Nanobody mutations against a cystatin domain-containing protein

The target is a cystatin domain-containing protein from Aureitalea marina, possibly one domain of the full protein.

Target sequence: MHCKNPKQDQNSSQQEETEQPRDIVGGWKSVEVNEQIESLAEYALTEKEFDQPIKSISSAKQQVVSGMNYGFDLELMNGDVYQVVIYVDLQGNKQVTKWEKLLGLEGK

Starting nanobody sequence: DVQLVESGGGLVQPGGSLRLSCAASESILGVFQMAWYRQGPGEQRELVAVINSKGHADYADSVKGRFTISRDNAKNMVYLLMSNLRPEDTAVYYCNRFWSGPWGQGTQVTVSS

Predicted starting complex, target first:
Amino acid sequence: MHCKNPKQDQNSSQQEETEQPRDIVGGWKSVEVNEQIESLAEYALTEKEFDQPIKSISSAKQQVVSGMNYGFDLELMNGDVYQVVIYVDLQGNKQVTKWEKLLGLEGK
Amino acid sequence: DVQLVESGGGLVQPGGSLRLSCAASESILGVFQMAWYRQGPGEQRELVAVINSKGHADYADSVKGRFTISRDNAKNMVYLLMSNLRPEDTAVYYCNRFWSGPWGQGTQVTVSS
Repeated sequence: MHCKNPKQDQNSSQQEETEQPRDIVGGWKSVEVNEQIESLAEYALTEKEFDQPIKSISSAKQQVVSGMNYGFDLELMNGDVYQVVIYVDLQGNKQVTKWEKLLGLEGK
Repeated sequence: DVQLVESGGGLVQPGGSLRLSCAASESILGVFQMAWYRQGPGEQRELVAVINSKGHADYADSVKGRFTISRDNAKNMVYLLMSNLRPEDTAVYYCNRFWSGPWGQGTQVTVSS
């Protein structure tokens, strides 16, 4: 028997083994930096015509939409940090949808 | 599943030079940024040099002007030419794409008079 017994579902348990619609519809989920995230980071730098190597990638996350959003922070070797989101549609086409430099002491 | 194997370490006197090599088991170098890291006794692993897929390189401040990272994509090799070595360069040196495991055994560099 694979039915689970959702606690919130004590009066229903419609046995959504797929289960937590919240999890399926839900917001961002943290992920470890892996080959896919590394590849998307290189893609974003190329699209933005940046030549600097990456110093680190942090705060990697993903979000299921009609396709997938991937988010992460890129620290470049010059110390600049960019917040990045890339949308990958159902056909695999990529688009950088967020490219925002983390503001420092410049007052922006 | 790509394996990276470091070699070329050894014992050298201050002011000396060494060239480290990193052999990749597959043709990944044209796609990914590659880097050298090092870990000295009792220290955390730190980034030493990085070279992106287009060949642009950068370095930690402590090694700028003394170390040169390079890549040979046709041979699946990454190199670190170390010149004017100092005792504080003593460490195990590792190559990798980013700070991501698994790490190889590394290659020991010891700079001692």

The site combines an acidic helical face (Glu35, Glu38, Ser39, Glu42), a loop-and-strand stretch from Phe50 to Ile57, and the loop residues Val33, Asn34 and Met77. Residues are numbered sequentially along each chain, not by an antibody scheme. All structures and outcomes here are model predictions, with no experimental test behind them. Each candidate is compared with the working design, the best one so far.

1. Q33L+D58S is predicted to impair binding severely. In CDR1, Gln33 packs on the target's Pro53 and Ile54 and hydrogen-bonds to the Ile54 backbone, a bond leucine's side chain cannot make. Asp58 in CDR2 rests on the target's Pro53 and Met77. The candidate has no reliable pose and is dropped.

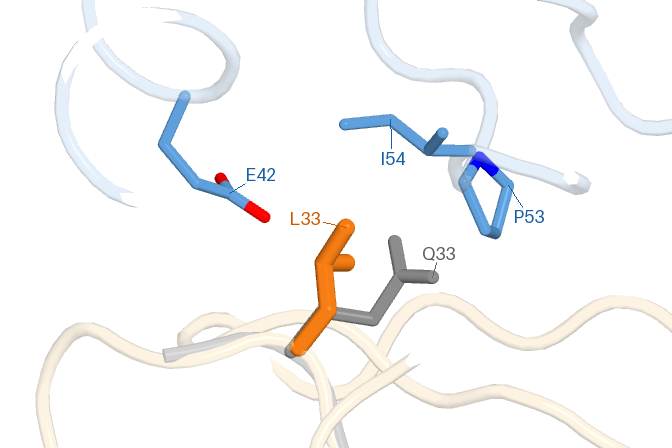
Q33L overlaid on the earlier pose near the target's Glu42, Pro53 and Ile54, with the old side chain gray, the new orange and target residues blue. Throughout, dashed lines are the polar contacts of just the one model drawn; the discussion ignores those that don't recur across predictions.

2. Q33V+F98N also brings a large predicted loss of binding. Valine lacks glutamine's amide, while asparagine removes the CDR3 ring that lies against the target's Glu38, Ile54 and Ile57. No dependable complex emerges, and either mutation could be responsible.

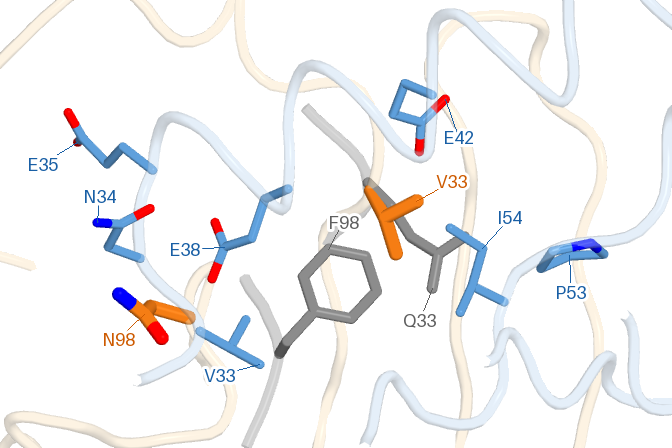
Q33V+F98N overlaid on the earlier pose near the target's Glu35, Glu38, Ile54 and neighbors.

3. With V31Y+Q33P, predicted binding is far weaker. Val31 in CDR1 only grazes the target's Glu42. Tyrosine adds bulk there, and proline gives up the Gln33 amide and restricts the backbone. The pose is uncertain, so the starting sequence remains the working design.

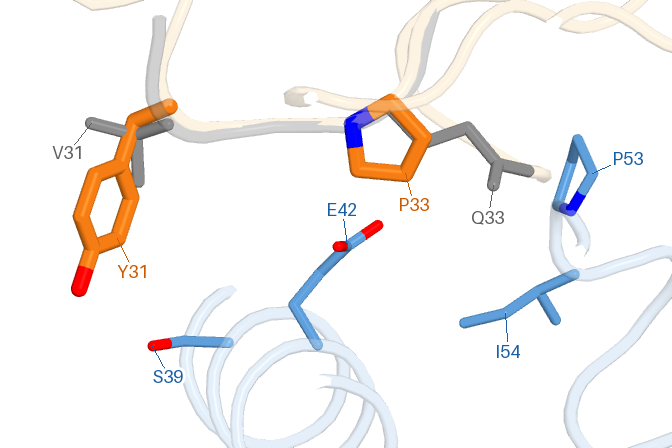
V31Y+Q33P overlaid on the earlier pose near the target's Ser39, Glu42, Pro53 and Ile54.

4. H56F leaves predicted binding essentially unchanged. Either ring at this CDR2 position packs on the target's Asp51, suggesting that histidine's polarity matters little. A backbone hydrogen bond from the binder's Ser53 to the target's Glu42 appears without evident benefit, and the mutation is not kept.

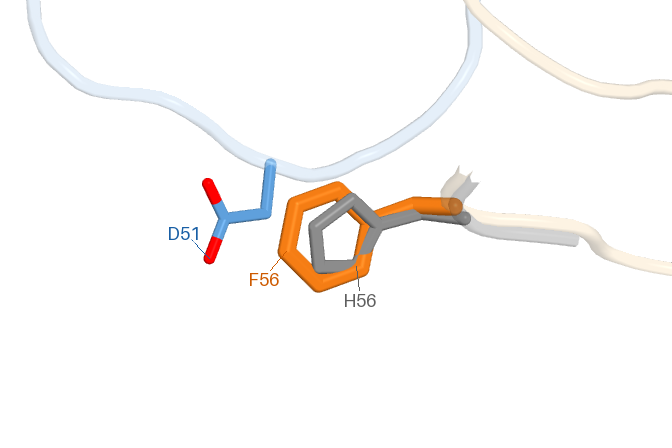
H56F beside the target's Asp51.

5. W99S is predicted to improve binding and enters the working design. Neither residue at this CDR3 position makes a steady target contact, so the gain seems indirect. The binder's Arg97, already salt-bridged to the target's Glu35 and Glu38, now also packs on Glu38, perhaps because the smaller side chain lets the loop settle.

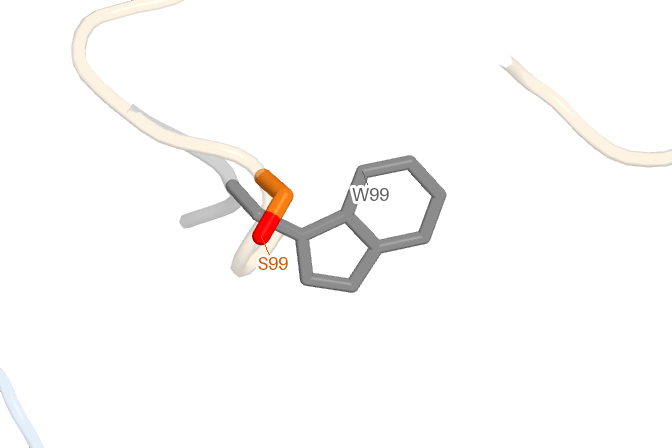
W99S, with no target residue close enough to be drawn.

6. F32Y+Y59P impairs predicted binding and is set aside. Phe32 in CDR1 lies across the target's Glu35 and Glu38, whereas tyrosine keeps only Glu35. Position 59 in CDR2 merely brushes the target's Met77 before and after. Poorer ring packing or a backbone constrained by proline could explain the loss.

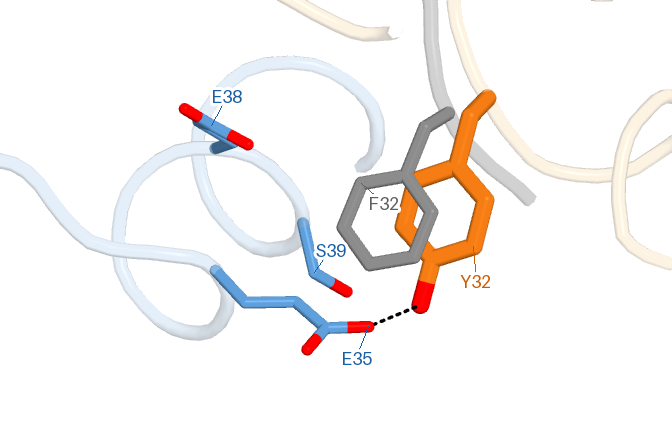
F32Y beside the target's Glu35, Glu38 and Ser39.

7. F98Y+S100R is predicted to improve binding, and both CDR3 mutations are carried forward. Tyr98 preserves packing on the target's Glu38, Ile54 and Ile57 and adds a hydrogen bond to Glu42. Ser100 hardly reaches the target's Val33 and Glu38, but arginine packs on the first and forms a salt bridge with the second. The binder's Ser99 gains a hydrogen bond to the target's Lys55 backbone, while its Ser53 loses one to Glu42. Both new side chains suit an acidic surface, though their contributions cannot be separated.

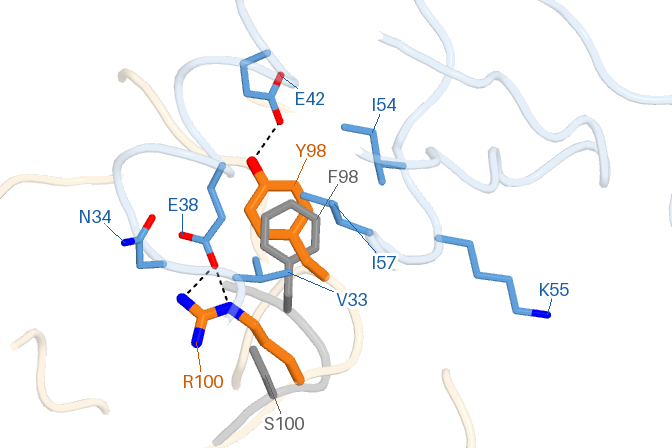
F98Y+S100R among the target's Val33, Glu38, Glu42, Ile54, Ile57 and neighbors.

8. F32N is predicted to impair binding and is discarded. Phe32 now covers the target's Glu35, Glu38 and Ser39, whereas asparagine holds no steady contact. The binder's Arg97 also stops packing on Glu38. The ring probably supplies a broad surface that a small amide cannot replace.

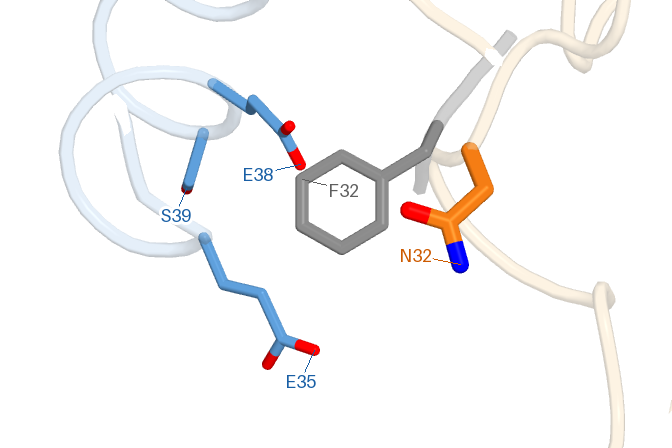
F32N beside the target's Glu35, Glu38 and Ser39.

9. For Q33M+R100H, the model predicts a steep loss of binding. Methionine approximates glutamine's length but lacks the amide to bond with the target's Ile54 backbone. Histidine, shorter and mostly neutral, is a poor substitute for arginine's salt bridge to the target's Glu38. No reliable pose is found, and neither mutation is kept.

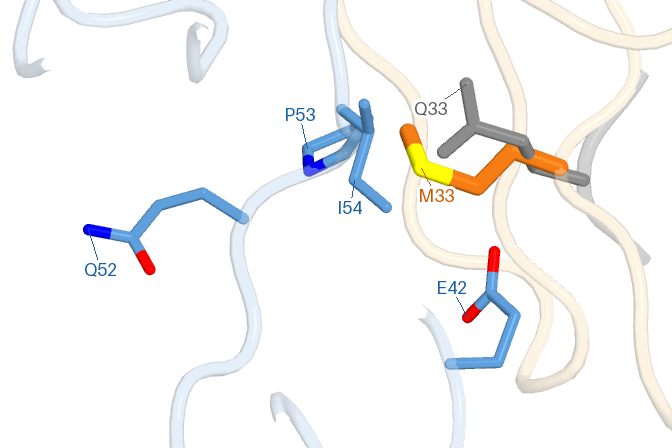
Q33M overlaid on the earlier pose near the target's Glu42, Gln52, Pro53 and Ile54.

10. S53T+A57T improves predicted binding and joins the working design. In CDR2, position 53 still only skims the target's Glu42, and position 57 still has no steady contact. Nearby, the binder's Lys54 gains a salt bridge to the target's Asp51. The branched threonines may shape the loop for this pairing, but their own contacts do not explain the gain.

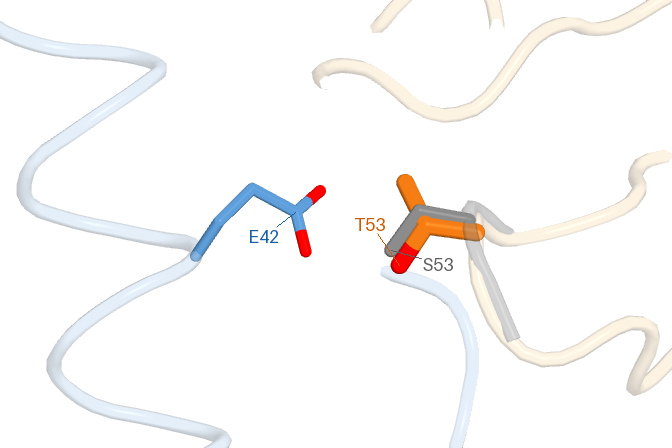
S53T near the target's Glu42.

11. Y98E is predicted to impair binding sharply and is rejected. Tyr98 packs on the target's Glu38, Glu42, Ile54 and Ile57 and hydrogen-bonds to Glu42. Glutamate removes the ring and brings negative charge toward two acidic residues, which plausibly explains why no dependable pose remains.

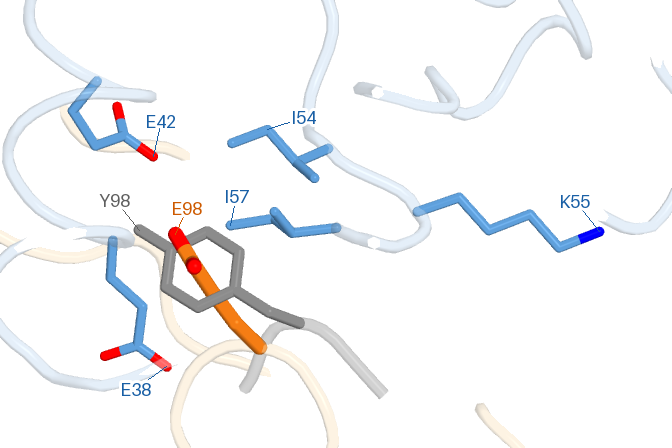
Y98E among the target's Glu38, Glu42, Ile54, Lys55 and Ile57.

12. Predicted binding falls heavily with F32S+Q33N. Serine removes the ring covering the target's Glu35, Glu38 and Ser39. Asparagine retains an amide but, one carbon shorter than glutamine, may not reach the target's Ile54 backbone. The candidate cannot be placed with confidence and is dropped.

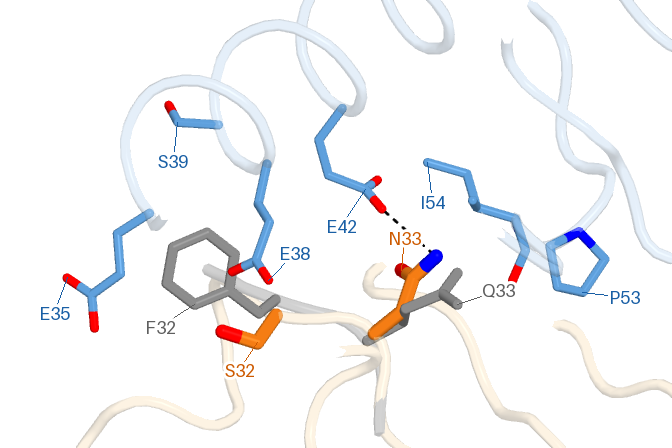
F32S+Q33N overlaid on the earlier pose near the target's Glu35, Glu38, Ser39, Ile54 and neighbors.

13. Y98F+S99L is predicted to impair binding greatly and is not adopted. Phe98 keeps the target's Glu38, Ile54 and Ile57 but loses Glu42. Ser99 bonds to the target's Lys55 backbone and packs on Ser56, whereas leucine does neither. The binder's Arg97 loses its salt bridge to Glu35, although its Arg100 gains packing on Glu38. Either missing hydroxyl could contribute.

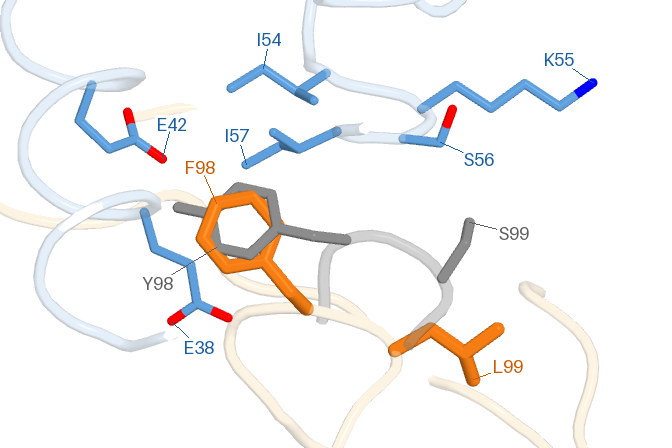
Y98F+S99L among the target's Glu38, Glu42, Lys55, Ser56 and neighbors.

14. V50L+Y98N likewise causes a large drop in predicted binding and is discarded. Leu50 in CDR2 retains valine's packing on the target's Pro53 and Met77. Asn98 hydrogen-bonds to the target's Glu38 but loses all of tyrosine's packing. The binder's Gln33 and His56 gain contact with Pro53, while its Lys54 and His56 leave Asp51 and its Asp58 leaves Met77. The lost ring is a plausible cause, though the larger leucine may also displace CDR2.

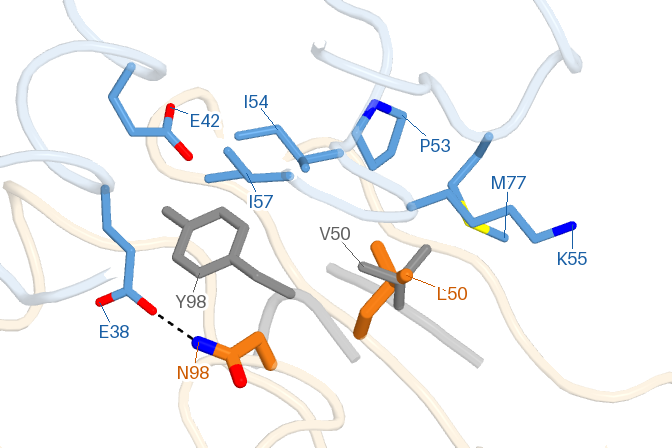
V50L+Y98N among the target's Glu38, Pro53, Ile54, Met77 and neighbors.

15. F32L+S99T is predicted to impair binding substantially, and the working design stands. Leu32 only grazes the target's Glu38 in place of the ring's broad packing, and the binder's Arg97 stops packing there. Thr99 has a hydroxyl yet loses serine's hydrogen bond to the target's Lys55 and its contact with Ser56. Branching may fit poorly at either position.

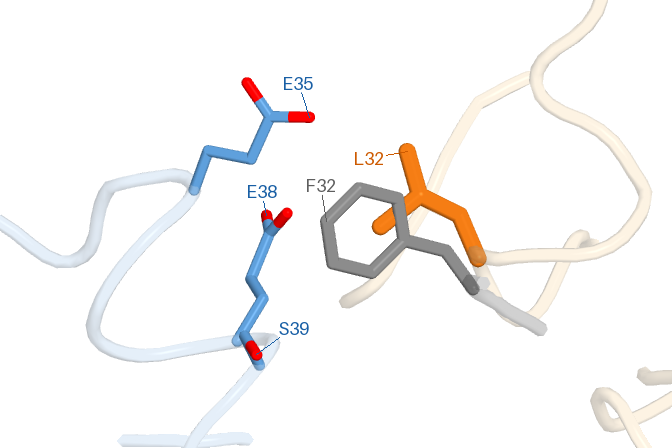
F32L beside the target's Glu35, Glu38 and Ser39.

16. F32N, now in the background containing both CDR2 threonines, is again predicted to impair binding and is not kept. Asparagine makes only glancing contact with the target's Glu38 and Glu42. Added packing of the binder's Gln33 on the target's Pro53 apparently does not offset the missing ring.

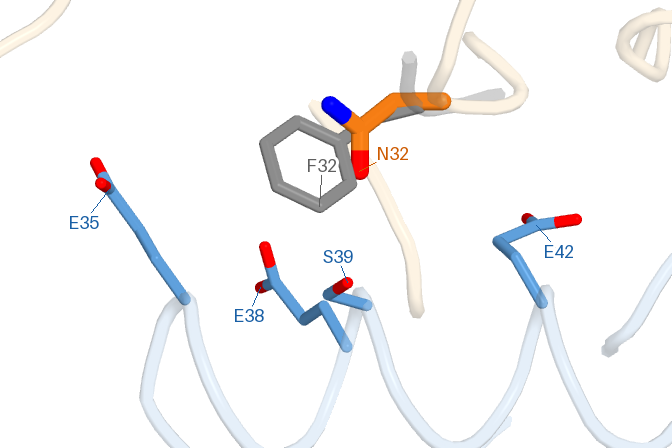
F32N beside the target's Glu35, Glu38, Ser39 and Glu42.

The best design overall is candidate 10, carrying S53T+A57T+F98Y+W99S+S100R. It has a confidently modelled interface and is predicted to bind far better than the start.

Final sequence: DVQLVESGGGLVQPGGSLRLSCAASESILGVFQMAWYRQGPGEQRELVAVINTKGHTDYADSVKGRFTISRDNAKNMVYLLMSNLRPEDTAVYYCNRYSRGPWGQGTQVTVSS

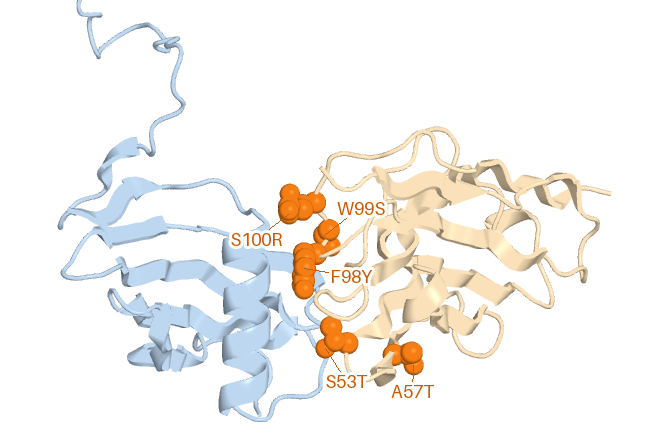
The final complex, with the target pale blue, the binder pale orange and side chains that differ from the start as orange spheres.

Against the target's acidic helix, the predictions favor aromatic rings and positive charge: the binder's Phe32 over Glu35, Glu38 and Ser39, Arg97 and Arg100 in salt bridges, and Tyr98 bonding to Glu42 while packing on Ile54 and Ile57. Along the target's exposed backbone, they favor well-sized polar groups, with Gln33 bonding to Ile54 and a small Ser99 to Lys55. The binder's Asn52, Lys54 and a ring at position 56 meet the target's Asp51, while its Leu47, Val50 and Asp58 cover Met77. The threonines at binder positions 53 and 57 are favored as a pair.

The predictions argue against losing the ring at binder position 32 or 98, placing an acid at 98, or enlarging Ser99. Every candidate replacing Gln33 also fares far worse, although each carries a second mutation. The case for keeping that residue, like that for not enlarging Ser99 to leucine or threonine, therefore rests on paired mutations.